Designing a minibinder against a DUF4240 domain-containing protein

The target is a DUF4240 domain-containing protein from Enterocloster.

Target sequence: MDKDNEVKKERKYYTSGPGKPPIFIQAILYEKKMSAIDFFHLTDACLDWEKQGDDIAVIEPLVTLLAAWGDDLIFAFHDTMAELLYSLDTQKIAGDIYKDRSFSADEFLYIRCAALINSKRYYNDIVSGRRKLKGSLSFESILSVPAFAWARVHGKPENEYPHTTKYCYETMSNIEGWKGKTERED

Starting binder: SREEIIEKMKKLADDPDAFNELLGLAFALLYIADEEDGDDLLDDEDVKEAKEIFFEYRRKFLN

The two are predicted to dock like this:
């Protein structure tokens, strides 16, 4: 019979109590910085696509993993996510999507999010210009992962999430990527 | 080796206390596959198998 997992099994199991975290987690916690390689390993390994159609269920393994080792891991993940999204925030990439339809800043953000949950190769091909970002794929719910993990650690509402990322990833925040753009979205 | 990592993961799949070690093994496999095959990990058969072992472990012991 399992004994103590019923009440807080995911948090209790994942806390740093009885053992050391894996080496790659230890490195992230020491540096307070997550590489793109580690970011994509997390999204490759910790999204449950058997639950496709229920985004909360899809992201749950990633939320649980980030919550296991606390704020420094959560914030490092969020900072790397923001940087990767910032790099996709360009007029050229948006132009590949919005040739024949109305531009939406929020939709563009969610389409950029799909590049984070596909594969490192898909992302790298898009940012380098070797491939076009598919406007038919979006995944807004990855944006909720840091706040959900933080809320779980602290037992607080997600809207109290305190971290401000190094890069702003709202559409058109990457000014260099939008040189010459003078129109507002809509 | 990849085969050795997957065999270790299979042996740990029924141990409810093995999450950290399974996660470390899964990531070791991802690093090896990434080094050998570059960015195309989603199509790697060993990566698919390791991912399935890890998600089955989570379903069994953590959900």
């Amino acid at each position: 019979m399992d004994k103590d997992n019923e009440v807080k099994k995911e948090r209790k199991y994942y806390t740093s109590g009885p053992g050391k975290p894996p080496i790659f987690i230890q490195a992230i916690l020491y540096e307070k910085k997550m590489s793109a390689i580690d970011f994509f390993h997390l999204t490759d390994a910790c999204l449950d696509w058997e639950k496709q159609g229920d985004d909360i269920a899809v992201i749950e393994p990633l939320v649980t993993l980030l919550a296991a080792w606390g704020d420094d891991l959560i914030f490092a993940f969020h900072d790397t996510m923001a940087e990767l999204l910032y790099s996709l925030d360009t007029q050229k990439i948006a132009g590949d999507i919005y040739k024949d339809r109305s531009f939406s800043a929020d939709e563009f953000l969610y389409i950029r999010c799909a590049a984070l949950i596909n594969s490192k190769r898909y992302y790298n091909d898009i940012v380098s210009g070797r491939r076009k970002l598919k406007g038919s794929l979006s995944f807004e719910s990855i944006l909720s992962v840091p706040a959900f993990a933080w809320a779980r650690v602290h037992g607080k509402p997600e809207n109290e999430y305190p971290h401000t990322t190094k890069y702003c990833y709202e559409t058109m925040s990457n000014i260099e990527g939008w040189k010459g753009k003078t129109e507002r979205e809509d | 080796s990849r085969e050795e990592i997957i065999e270790k993961m299979k042996k740990l799949a029924d141990d409810p206390d093995a999450f950290n070690e399974l996660l470390g093994l899964a990531f070791a496999l991802l690093y090896i596959a990434d080094e050998e095959d570059g960015d195309d990990l989603l199509d790697d058969e060993d990566v698919k198998e390791a991912k399935e072992i890890f998600f089955e472990y989570r379903r069994k012991f953590l959900n």

All structures and outcomes here are a model's predictions, and none was measured in a laboratory.

Round 1. L30F/R59F put aromatic rings into helices 2 and 3 of the starting binder. That design, the first reference, had no reliable placement on the target and hence no assignable contacts. The pair was predicted to disfavor complex formation and was dropped. The variant also lacked a placement, so contacts offered no explanation.

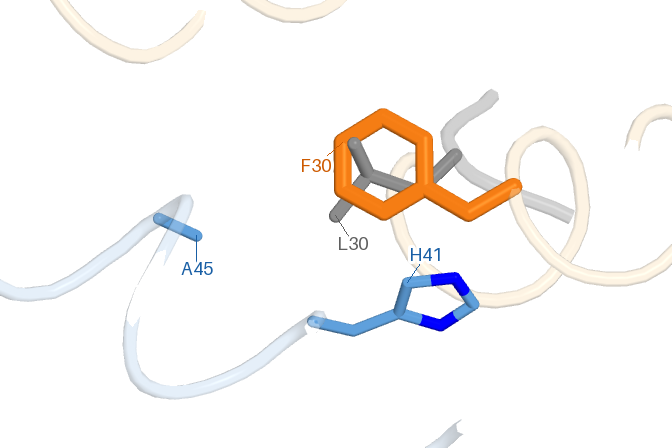
L30F near target H41 and A45, with the old side chain gray, the new one orange and target residues blue. These views use one predicted model apiece and draw its polar contacts as dashes; the description keeps to bonds found in a majority of the models.

Round 2. A18L/F55W/L62R enlarged two loop residues and a helix 3 ring in the same unplaced binder. The modelled interaction was weaker than the reference's, and the edits were discarded. Again, no dependable interface emerged to interpret.

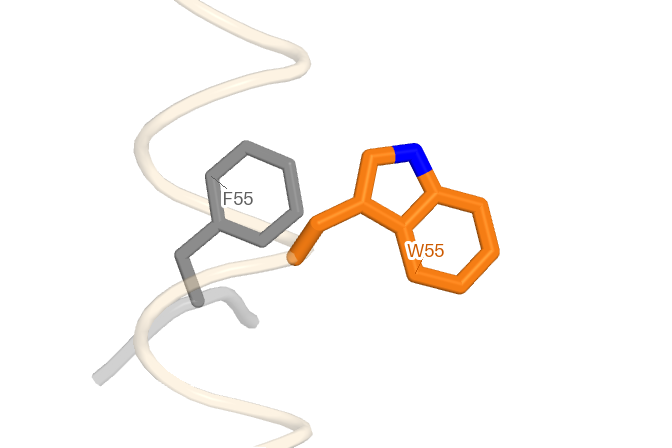
F55W, with the old binder laid onto the new pose and no target residue close enough to draw.

Round 3. F27V/L41Y/F55L removed two rings from the still unplaced binder and added one in the loop between helices 2 and 3. Predicted binding was enhanced, and this became the reference. A defined interface appeared: V27 lay against target F24, L55 met target C46 and P61, and Y41 rested on target H41 while hydrogen-bonding to target D44. Smaller helical side chains may have let the surfaces approach, with tyrosine adding a polar anchor.

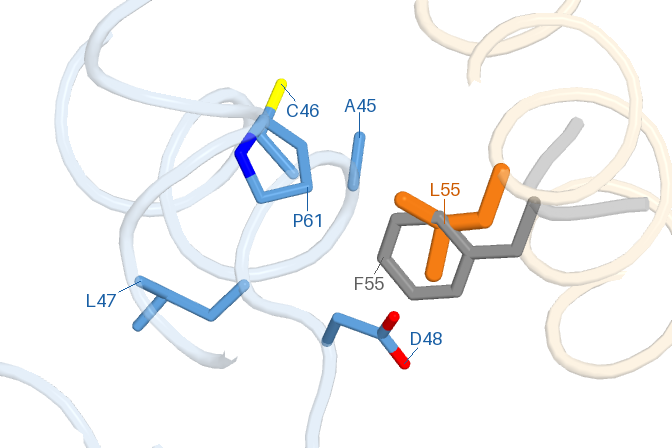
F55L beside target A45, C46, L47, D48 and P61.

Round 4. D17N/N20Q/V27A came next. Binder D17 had grazed target Y14, and V27 had touched target F24. Binder N20 had hydrogen-bonded to the backbone of target P18 and K20 and nestled among target P18, P22 and W69. In silico this was a large downgrade, and it was rejected. No reliable placement remained. Glutamine may have overreached the backbone partners, or alanine fallen short of target F24.

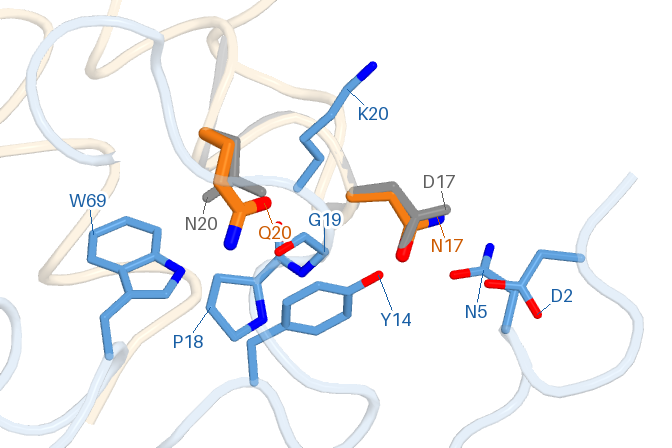
N20Q and D17N near target Y14, P18, K20 and W69, with the variant laid onto the earlier pose.

Round 5. V27N/Y41I/L62M replaced the binder residues touching target F24, H41/D44 and Y13, respectively. The set was predicted to strongly disfavor the complex, and the reference stood. The model could no longer position the binder. Plausibly, asparagine was too polar for target F24, or the loss of the tyrosine hydroxyl was costly.

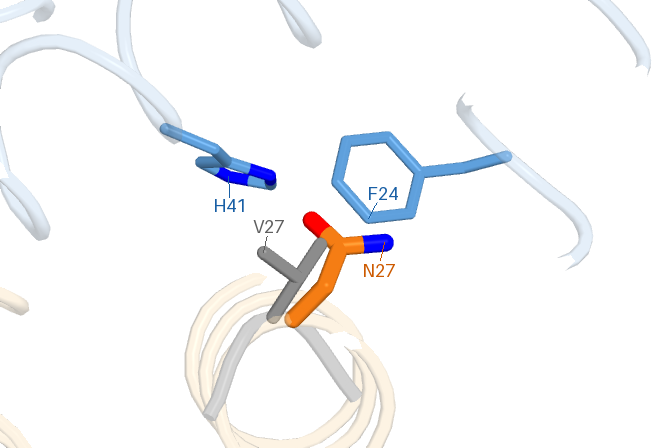
V27N near target F24 and H41, with the variant laid onto the earlier pose.

Round 6. D17F/L30G/Y41W altered a marginal contact with target Y14 and two binder residues leaning on target H41, of which Y41 also bonded to target D44. The computed interaction was far weaker, so nothing was kept. The binding arrangement became uncertain. Glycine removes a side chain and tends to loosen helices, while tryptophan is bulkier than tyrosine and lacks its hydroxyl; either could have hurt.

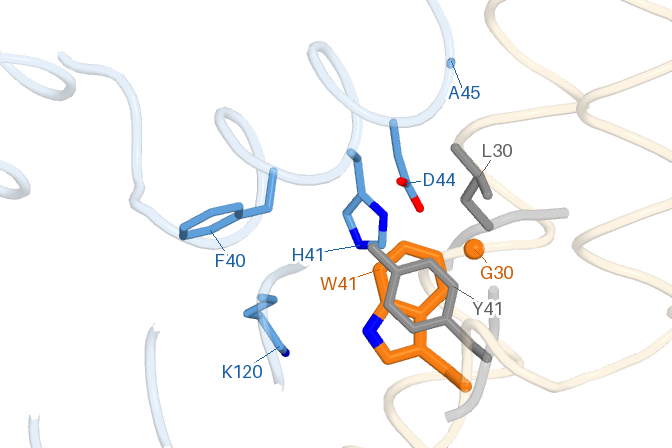
Y41W and L30G near target F40, H41, D44, A45 and K120.

Round 7. L23I/R59N changed a leucine seated among target P22, F24, L65 and W69, and an arginine that formed salt bridges with target D48 and E50, though near the positive target K51. Predicted binding was diminished, and the pair was dropped. No trustworthy placement survived. Isoleucine's branching may have fitted the hydrophobic patch poorly, and neutral asparagine could not sustain salt bridges.

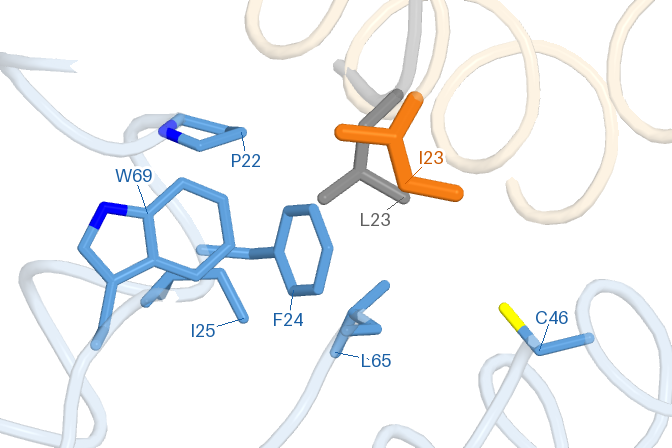
L23I among target P22, F24, L65 and W69.

Round 8. D34P/K51H affected both interface helices. Binder D34 had touched and hydrogen-bonded to target H41 and paired with target K120. Binder K51 had lain along target D44 and A45, bonding to the former's backbone. The model indicated a large downgrade, and the edits were discarded. The binder had no settled position. Proline was a likely culprit, since it removes the charge and disrupts helices, but it was not tested alone.

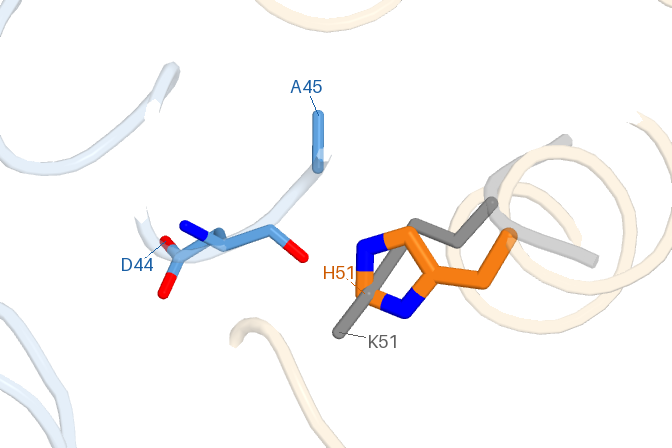
K51H near target D44 and A45, with the variant laid onto the earlier pose.

Round 9. L30Y/L55Q replaced two binder leucines, the first against target H41 and the second against target C46 and P61. The pair was predicted to favor complex formation and became the reference. The binder shifted, and Y30 spanned target H41, D44 and A45, while Q55 had no persistent partner. Binder D39 settled against target K120, and binder R58 moved its hydrogen bonding from the backbone of target P61 to that of A45 and C46. Tyrosine's wider coverage may have helped, though neither edit was isolated.

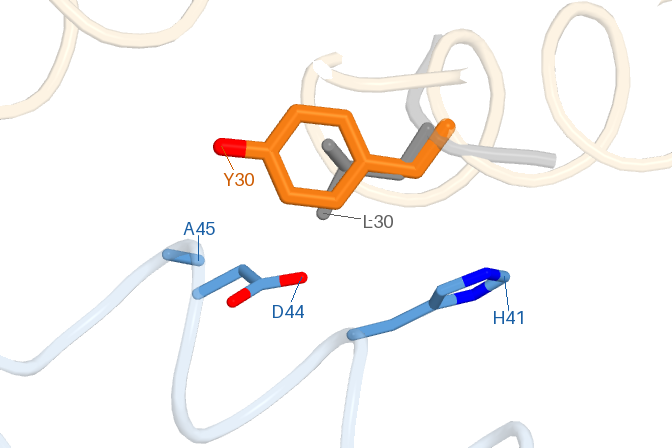
L30Y beside target H41, D44 and A45.

Round 10. G24Y/Y30N, in helix 2, replaced a glycine that skimmed target P22 and the tyrosine covering target H41, D44 and A45. The modelled interaction was far weaker, and the variant was rejected. Binder Y24 reached target P22 and W69, hydrogen-bonding to the latter, but N30 engaged only target H41. The binder moved, and its D39 and Y41 left target K120. The new contacts apparently could not repay those losses.

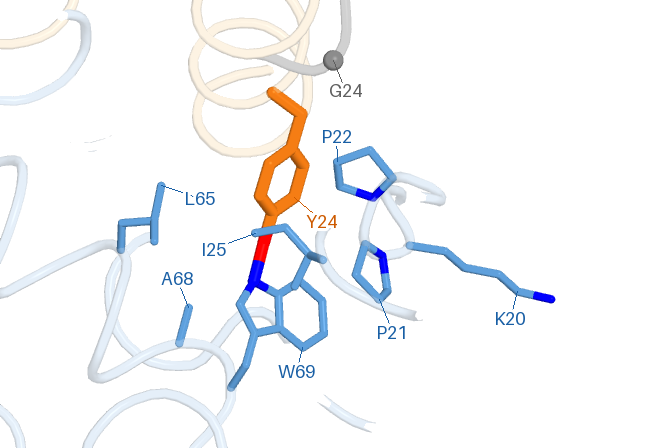
G24Y near target P21, P22, L65 and W69.

Round 11. D39H/Y41M/K51H fell mainly on the binder's central loop. D39 had touched target K120 and R121, with a salt bridge to K120 and a hydrogen bond to target N124. Y41 had contacted target H41, D44 and K120, whereas K51 only brushed target D44. Predicted binding was greatly diminished, and the reference stayed. No credible placement was found, perhaps because the loop lost both an acid and a hydroxyl.

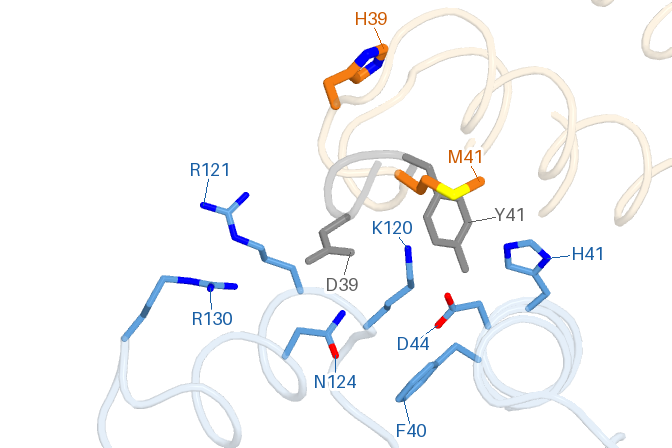
Y41M and D39H near target H41, D44, K120, R121 and N124, with the variant laid onto the earlier pose.

Round 12. R2K/D37Y changed residues in binder helices 1 and 2 that had no lasting target contact. The calculation showed an upgrade, and both were carried forward. Neither new residue engaged the target, although binder Q55 gained hydrogen bonds to target D48 and E50. Any benefit was presumably indirect; the contacts did not reveal its origin.

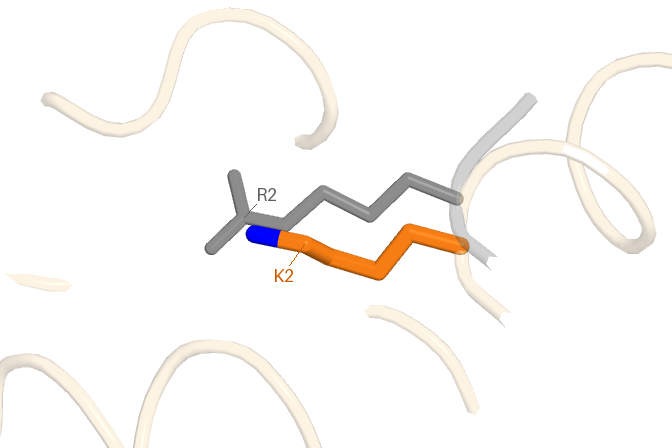
R2K, with no target residue close enough to draw.

Round 13. Y57V/R58L lay in helix 3. Binder Y57 had no regular partner, while R58 touched target D48 and bonded to the backbone of target A45 and C46. Predicted complex formation was essentially unaffected, so the reference was retained. L58 met target P61, binder F54 reached target A45, and binder Q55 traded target D48 and E50 for the backbone of A45. Gains and losses seemed to balance.

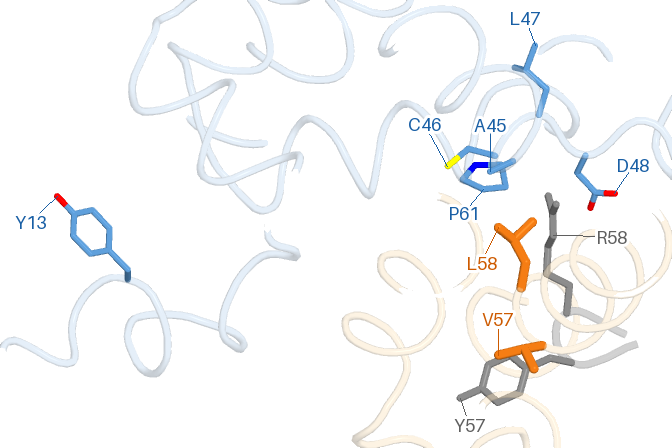
R58L and Y57V near target A45, C46, D48 and P61.

Round 14. D17N/F19T/R58L removed binder D17's salt bridge with target K12, F19's contact with target Y13, and R58's backbone bonds to target A45 and C46. The computed interaction was stronger, and this became the reference. N17 had no stable partner, T19 grazed target L65, and L58 rested against it. As the binder shifted, its L23 left target L65 for P22 and W69, and its Y31 left target F24 and I37. Better hydrophobic seating may explain the gain, but R58L had brought none in round 13, so it could not take sole credit.

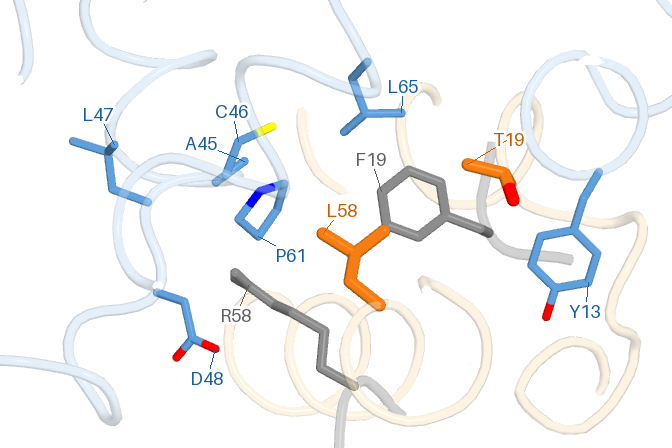
R58L and F19T near target Y13, A45, C46, P61 and L65.

Round 15. S1M/K51Q changed the binder's first residue, which had no steady partner, and a lysine that lightly touched target D44. Predicted binding was diminished, and the pair was dropped. M1 stayed free, and Q51 bonded to the backbone of target D44. However, binder D39 lost its packing against target K120, and binder Q55 its bond to target A45, possibly outweighing the new bond.

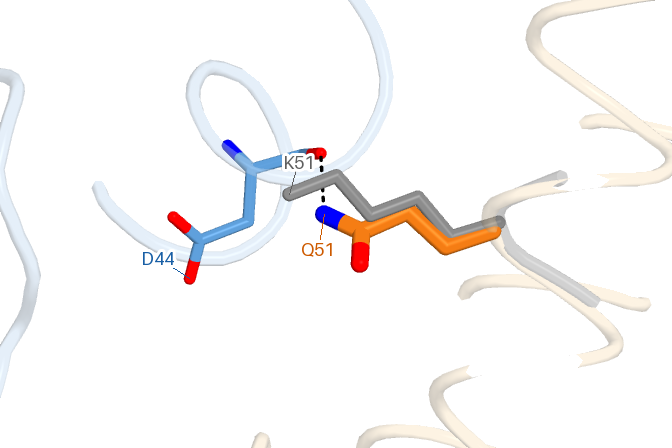
K51Q beside target D44.

The best design came from round 14 and carried R2K/D17N/F19T/F27V/L30Y/D37Y/L41Y/F55Q/R58L. It was predicted to bind far better than the starting binder, with a confidently modelled interface.

Final binder: SKEEIIEKMKKLADDPNATNELLGLAVALYYIADEEYGDDYLDDEDVKEAKEIFQEYLRKFLN

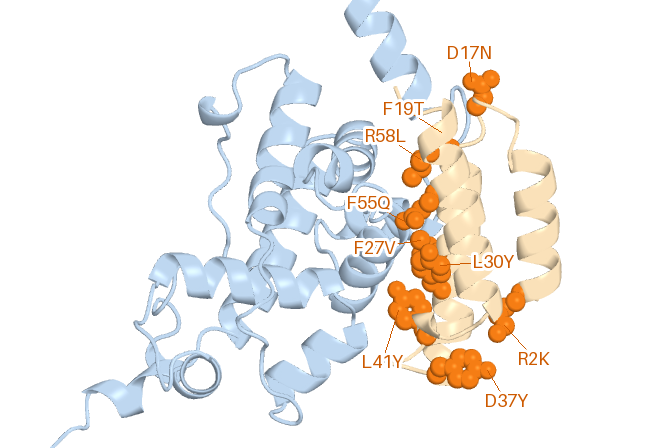
The final complex, with the target pale blue, the binder pale orange and side chains that differ from the start as orange spheres.

The predictions favored three features. The first was hydrophobic cover: binder L23 and a compact V27, flanked by N20, over target P22, F24 and W69, with binder F54 and L58 on target L65. The second was a tyrosine-rich grip around target H41, where binder Y30 and Y31 joined Y41, which also hydrogen-bonded to target D44. The third was complementary charge: acidic binder D34, D39 and D40 facing target K120 and R121, and basic binder R59 facing target D48 and E50. Nearby, binder Q55 supplied polar bonds to the target backbone.

The predictions disfavored variants that put glycine or proline into helix 2, replaced binder Y41, altered N20 or L23, changed V27 or K51, or removed the charges at binder positions 34, 39 and 59. Because edits came in groups, these cautions remained inferences about individual positions.